# Binding a lytic transglycosylase domain

The surface covered by this 74-residue minibinder is a patch of helices and loops, part greasy and part polar, on a lytic transglycosylase domain-containing protein from Hyphomicrobiales. Every structure and outcome here is a computed estimate, presumably reasonable but never measured.

Target: MYQAPEPIGAPAAAADDPETNDNHFDSWIQPDTPACGPSTATPAEITRLVVEAAQRHNVDAGFAVAVVTAESRLDRLRNSPKGARGPMQLMPATAERFGVTDICDPEQNIDGGVRYLRALTDEFRNPLLVAAAYNAGEGRVREHGGIPPFKETIGYVAEVLNIQMGLEGRGATASEPRDVADEQRSGPVRGVITSRERRQWVGGVMHF

Starting binder: KDKDKDKDNDKDNDKEQLKIVKKQLKNAEIVVEFEKKKTKDDPELLMEFVKIVLKQFLFSLTDTQLRVFKKALQ

Co-folded model of the target and the binder:
Amino acid sequence: MYQAPEPIGAPAAAADDPETNDNHFDSWIQPDTPACGPSTATPAEITRLVVEAAQRHNVDAGFAVAVVTAESRLDRLRNSPKGARGPMQLMPATAERFGVTDICDPEQNIDGGVRYLRALTDEFRNPLLVAAAYNAGEGRVREHGGIPPFKETIGYVAEVLNIQMGLEGRGATASEPRDVADEQRSGPVRGVITSRERRQWVGGVMHF
Amino acid sequence: KDKDKDKDNDKDNDKEQLKIVKKQLKNAEIVVEFEKKKTKDDPELLMEFVKIVLKQFLFSLTDTQLRVFKKALQ
């Protein structure tokens, strides 16, 4: 399987590695897949599409939401320099493997990405290895017999687990309890995933 | 009889399975060590992360591997 794209937050590796290739091809690294235009889906709709795809393909919904968040920030960052596209950052070869004809369409992209997660789960079972394979490619995980010793891949696995636990957004502001005397909020902001709808974990779609 | 030989082969297979289990545990340790750098001032968050990692490690084991792992803890 082709290598997973690099994390979006990190700059792409510089093309000054002389061992990859020489000359002209590195100077125009645009993939054949054109860049996607702006996302037409909100973060809530991306989350809903991921949860629905996870249910269809028997993948843990919280894990799938964590992956799409780590890959693209819910389709906010949908074009990588290495040619990964859309909410789940599919490479063109991965999109082809899973029958995705419009890699920029959020619903198709998400269905293909979740089907990829299903295939990785069938092979590796362990979500740590599934996340590692999604990031580094399943060939690398097979070759090393585990998580490859790549700082980017190890960090990606930790990030996915932290997002799944609902911890990523709380590190800066979780130090004090939030006691809101006004209970007059016009109803809770409805997330796509609720603790009642997730059979495997009590915490989840809502902030802790 | 060859029952002693069969028991020796079973012990050799258990040693190979335990080696595989130790590699899987190393994966968990790698991720926990990475996370410790980020959460060293919040041991409750780290403990929750460790619990999740350990759960996933144990889930990843086959029935044979789990048996061998439990036996090694005795």
């Amino acid at each position: 399987m082709y290598q997973a794209p690099e994390p979006i937050g990190a700059p792409a590796a510089a093309a000054d590695d002389p061992e990859t290739n020489d000359n002209h091809f590195d100077s125009w690294i645009q993939p054949d897949t054109p860049a996607c235009g702006p996302s037409t889906a909100t973060p809530a709709e991306i989350t809903r599409l991921v949860v629905e795809a996870a249910q269809r393909h028997n993948v843990d919904a919280g894990f799938a939401v964590a992956v799409v968040t780590a890959e693209s920030r819910l389709d906010r960052l949908r074009n990588s320099p290495k040619g990964a596209r859309g909410p789940m950052q599919l490479m063109p070869a991965t999109a082809e493997r899973f029958g995705v004809t419009d890699i920029c369409d959020p619903e198709q992209n998400i269905d293909g990405g979740v089907r990829y997660l299903r295939a990785l789960t069938d092979e590796f079972r362990n979500p740590l290895l599934v996340a590692a394979a999604y990031n580094a490619g399943e060939g690398r995980v097979r070759e090393h017999g585990g998580i490859p010793p790549f700082k980017e891949t190890i960090g990606y696995v930790a990030e996915v687990l932290n997002i799944q636990m609902g911890l990523e957004g709380r590190g800066a502001t979780a130090s004090e309890p939030r006691d809101v005397a006004d209970e007059q909020r016009s109803g809770p902001v409805r997330g796509v995933i609720t603790s009642r709808e997730r059979r495997q974990w009590v915490g989840g779609v809502m902030h802790f | 009889k060859d029952k002693d030989k069969d028991k020796d082969n079973d012990k050799d297979n258990d040693k190979e399975q335990l080696k595989i289990v130790k590699k899987q545990l190393k994966n968990a340790e790698i991720v926990v060590e990475f996370e410790k750098k980020k959460t060293k001032d919040d041991p409750e968050l780290l403990m929750e992360f460790v619990k999740i990692v350990l759960k996933q490690f144990l889930f990843s084991l086959t029935d044979t591997q789990l048996r061998v792992f439990k036996k090694a803890l005795q």

At the start, binder helix 1 lays I30, V31 and F34 against the target stretch from I154 to A158, flanked by hydrogen bonds from binder N27 and E35. Helix 2 adds F49, resting on target A158, L161 and N162. Each round edits the template, the best binder so far.

## Round 1

Q: What do V31I and E35D do in helix 1?

A: The predicted effect is strongly negative. V31 packs against target V157 and A158, and E35 hydrogen-bonds to target N162, but the variant has no reliable pose. Isoleucine may crowd the site, or the shorter aspartate may fall short.

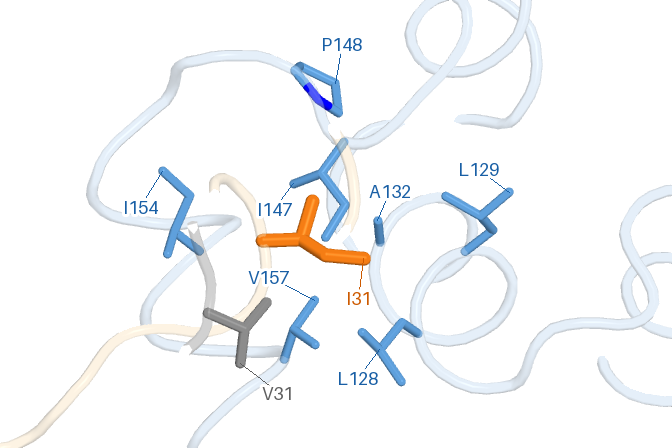
V31I on the template's pose near target I154 and V157, with the old side chain gray, the new one orange and target residues blue. Here and below, any dashes link polar atoms that lie close in one sampled model; the text follows the consensus of the predictions, so the two can differ.

## Round 2

Q: How does F69Y fare in helix 3?

A: It scores above the template and is carried forward. The pose shifts, yet neither ring touches the target consistently, so contacts leave the gain unexplained.

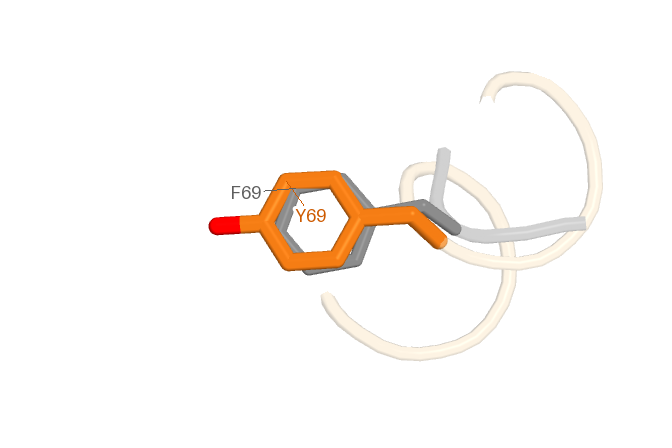
F69Y, with no target residue close enough to draw.

## Round 3

Q: What follows from Q17N in helix 1 and I52F in helix 2?

A: The pair ranks far better and joins the template. Position 17 has no lasting contact either way. I52 touches target Q164 and M165, whereas F52 also reaches L161 and E168, plausibly because a broad ring covers more of that helix. The pose moves, and binder Q56 leaves target P127.

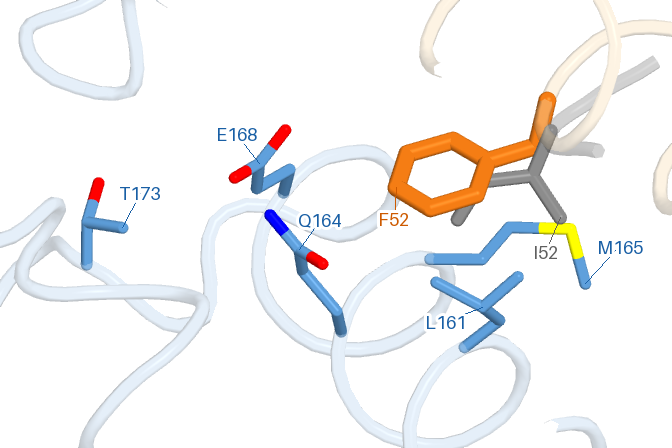
I52F beside target L161, Q164, M165 and E168.

## Round 4

Q: What about the neighbouring edits F52Y and V53W?

A: They are predicted to be very harmful. The template's F52 is well packed and V53 just grazes target L128 and L161, while the variant finds no convincing placement. The added hydroxyl or the bulky tryptophan may not fit.

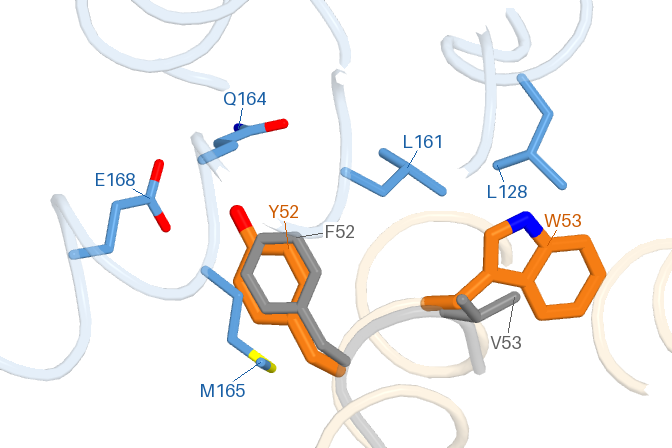
F52Y and V53W on the template's pose, with target L128, L161 and M165.

## Round 5

Q: How do E35M and S60E, at the helix 1 and helix 2 contacts, compare with the template?

A: They score far below it. M35 trades the hydrogen bond to target N162 for packing on A158. S60 has a backbone hydrogen bond to target R125 and touches N126; E60 instead forms a salt bridge with R125 and touches P127. Binder Q24 also loses its packing on target N126 as the pose shifts. A new salt bridge does not guarantee a gain.

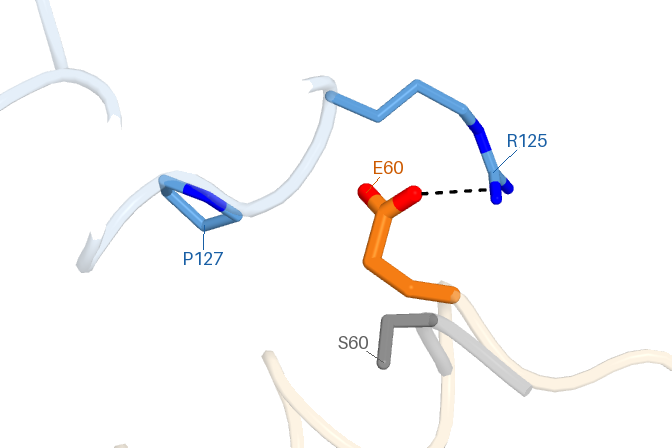
S60E with target R125 and P127.

## Round 6

Q: What happens with N27V and S60T?

A: The design ranks worse. N27 hydrogen-bonds to the backbone of target I147; valine cannot, though it packs on L128, L129 and I147. T60 touches target R125 and N126 without serine's backbone bond. In the shifted pose, binder I30 and V31 gain packing, which apparently fails to repay the lost hydrogen bonds.

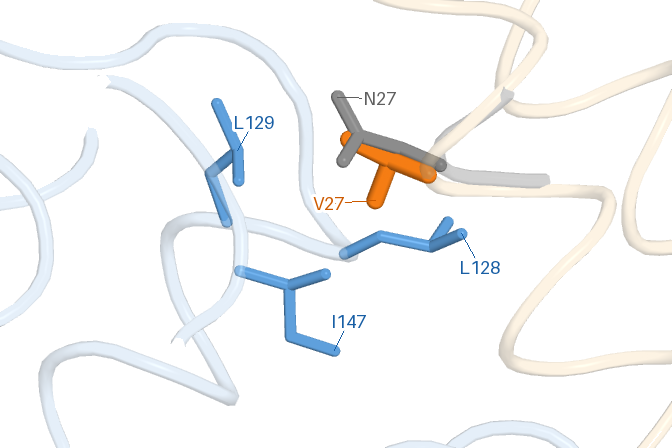
N27V among target L128, L129 and I147.

## Round 7

Q: What is the effect of Q24K in helix 1 together with F52V?

A: The predicted effect is sharply negative, and no dependable pose emerges. The edits remove Q24, which hydrogen-bonds to target N126, and shrink the side chain covering target L161 through E168. Valine is probably too small, though lysine may contribute.

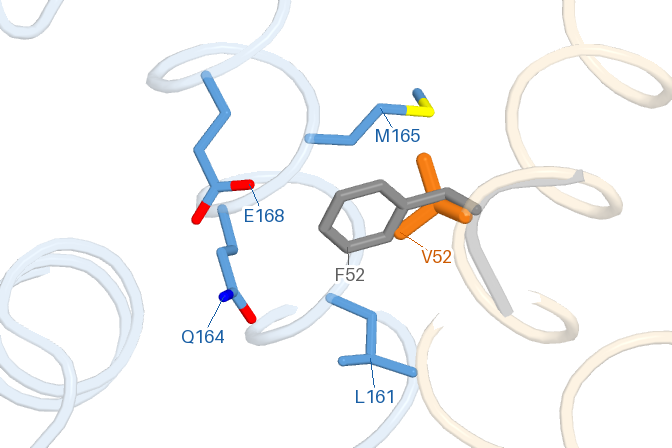
F52V on the template's pose, facing target L161, Q164, M165 and E168.

## Round 8

Q: Where do Q24G and E48L leave the design?

A: They are predicted to be helpful, and both enter the template. G24 gives up the hydrogen bond and only brushes target N126, while position 48 skims target M165 before and after. The gain may come from the shifted pose: binder V31 now packs on target L128, and V53 on L128 and L161, although S60 loses its packing on N126.

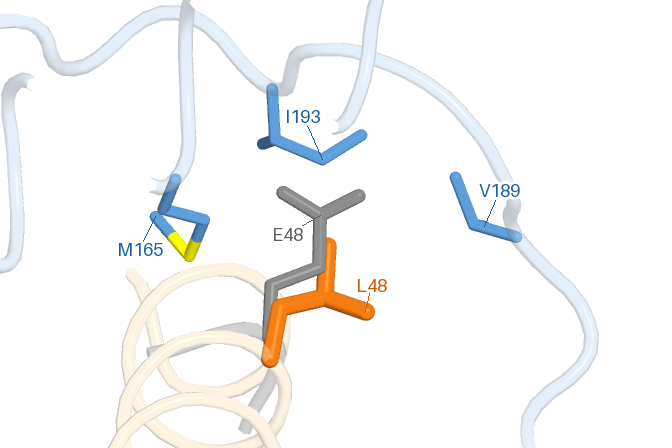
E48L near target M165, V189 and I193.

## Round 9

Q: How do two leucines, E35L and F52L, perform?

A: The variant ranks far worse and cannot be placed with confidence. L35 cannot keep glutamate's hydrogen bond to target N162, and L52 lacks the flat ring that lies over target M165. Either loss could be responsible.

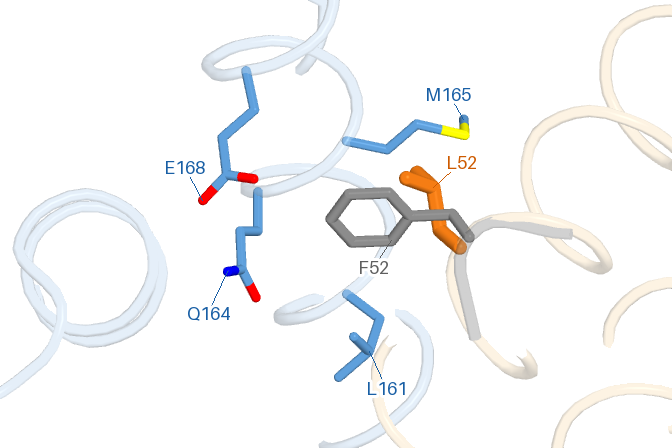
F52L on the template's pose, beside target L161, Q164, M165 and E168.

## Round 10

Q: What comes of the loop edit T39Y combined with F52I?

A: The pair scores far below the template. The binder docks differently: Y39 reaches target P149, where threonine has no stable contact, and I52 moves to target L128, I154 and A158, abandoning the patch that F52 covers.

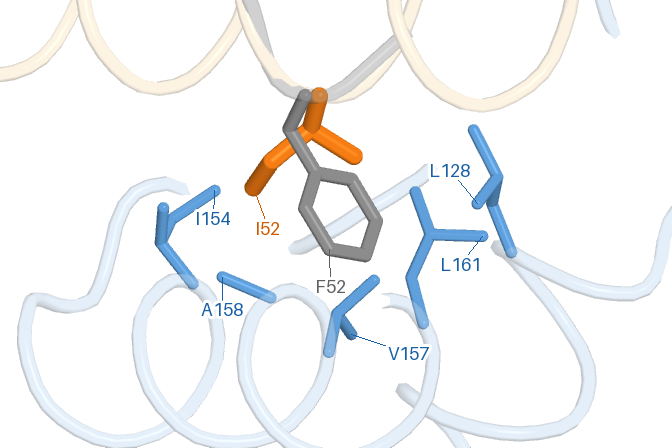
F52I with target L128, I154, V157, A158 and L161.

## Round 11

Q: What does F34K do by itself in helix 1?

A: It is predicted to be highly harmful. F34 lies across target K151, I154, G155 and A158, and with lysine there is no trustworthy pose. The small glycine and alanine likely leave a flat surface that suits a ring, and a positive charge near target K151 may add repulsion.

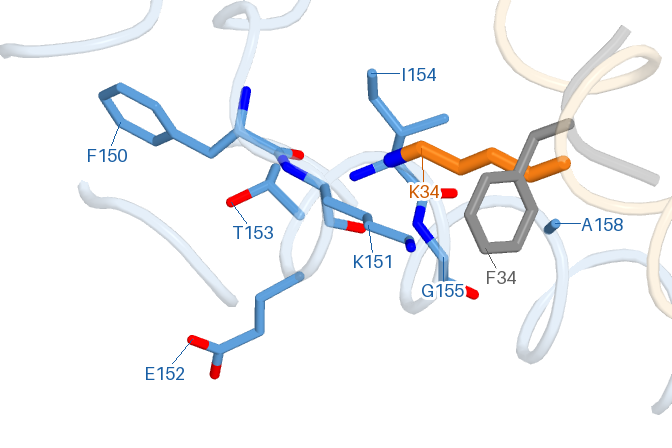
F34K on the template's pose, by target K151, I154, G155 and A158.

## Round 12

Q: What results from F52W plus L66V in helix 3?

A: The design ranks much worse. W52 keeps phenylalanine's partners and adds a hydrogen bond to the backbone of target L161, but the pose shifts and binder V53 and Q56 lose their packing on L161. The larger ring may displace them. Position 66 stays off the interface, though an indirect effect is possible.

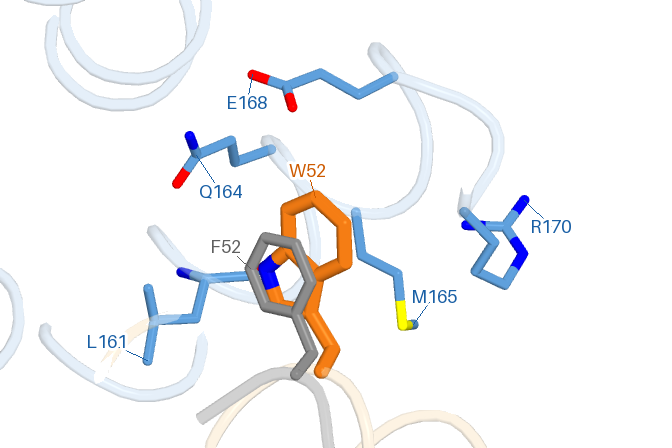
F52W against target L161, Q164, M165 and E168.

## Round 13

Q: How do E35Q and L48E fare?

A: They are predicted to be harmless, scoring about level with the template, which stays. Despite a shift in pose, Q35 keeps the hydrogen bond to target N162, and E48 grazes target M165 as leucine does. This suggests that the bond at 35 matters more than the charge, and that 48 is tolerant.

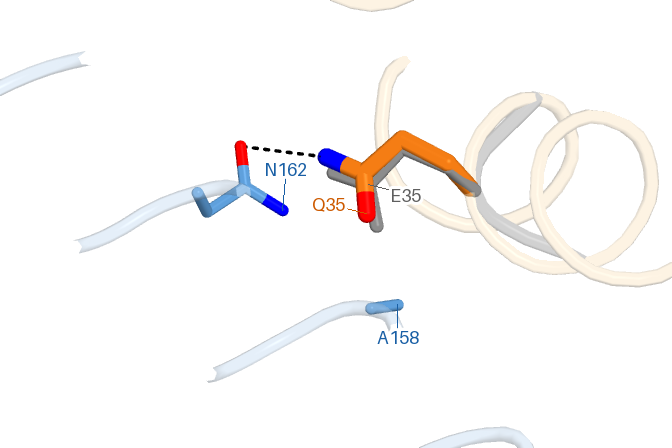
E35Q next to target A158 and N162.

## Round 14

Q: What does F52I do alone?

A: Its predicted effect is strongly negative. I52 retains target Q164 and M165 but loses L161 and E168. As the pose shifts, binder V31 and V53 slip off target L128, and Q56 off L161. This isolates the value of F52, whose ring appears to seat the surrounding interface too.

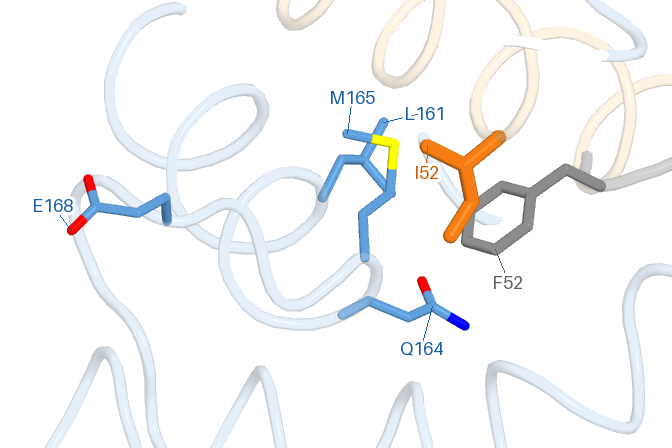
F52I beside target L161, Q164, M165 and E168.

## Round 15

Q: What about the charge reversals K55E in helix 2 and K70E in helix 3?

A: They score far below the template. Neither position holds a steady target contact before or after, yet the pose shifts and binder V53 and Q56 lose their packing on target L161. The contacts do not reveal why.

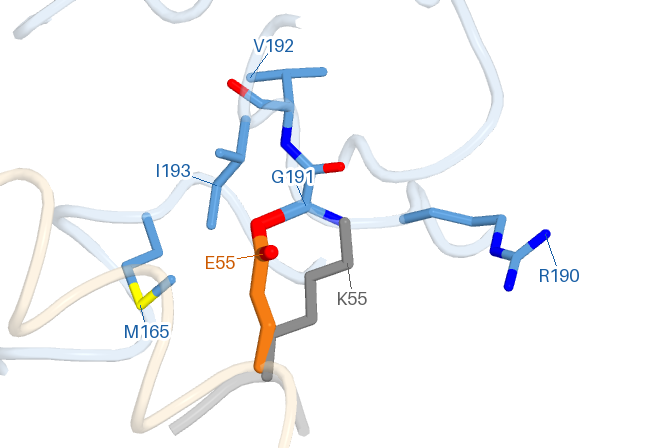
K55E near target M165, R190 and I193.

## What this target wants

The best design comes from round 8 and carries Q17N, Q24G, E48L, I52F and F69Y. It ranks far better than the start, with a confidently predicted interface.

Final binder: KDKDKDKDNDKDNDKENLKIVKKGLKNAEIVVEFEKKKTKDDPELLMLFVKFVLKQFLFSLTDTQLRVYKKALQ

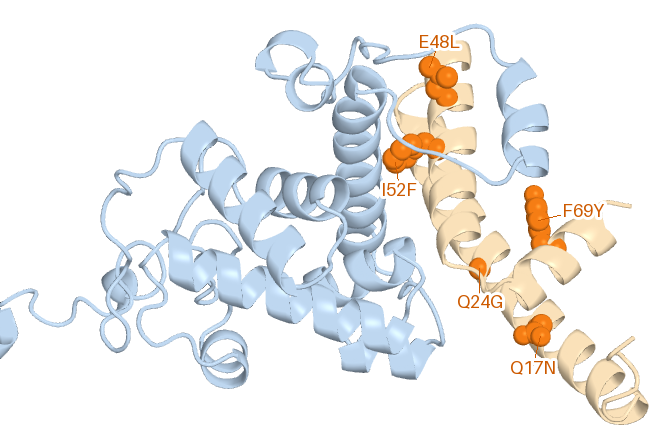
The final complex, with the target pale blue, the binder pale orange and changed side chains as orange spheres.

The predictions favor phenylalanine at binder 34, over target I154, G155 and A158, and at 52, over target L161, Q164, M165 and E168. Binder I30, V31, F49 and V53 supply the remaining hydrophobic core, while F57 rests on target N126.

Around that core they favor hydrogen bonds: binder N27 to the target I147 backbone, glutamate or glutamine at 35 to target N162, and Q56 to target Q164.

They disfavor lysine at 34 and isoleucine at 52. Every other replacement of F52 also ranks far worse, though always alongside a second edit. Similar paired evidence warns against nonpolar residues at 27 or 35, replacing S60, and reversing the charges at 55 and 70 together.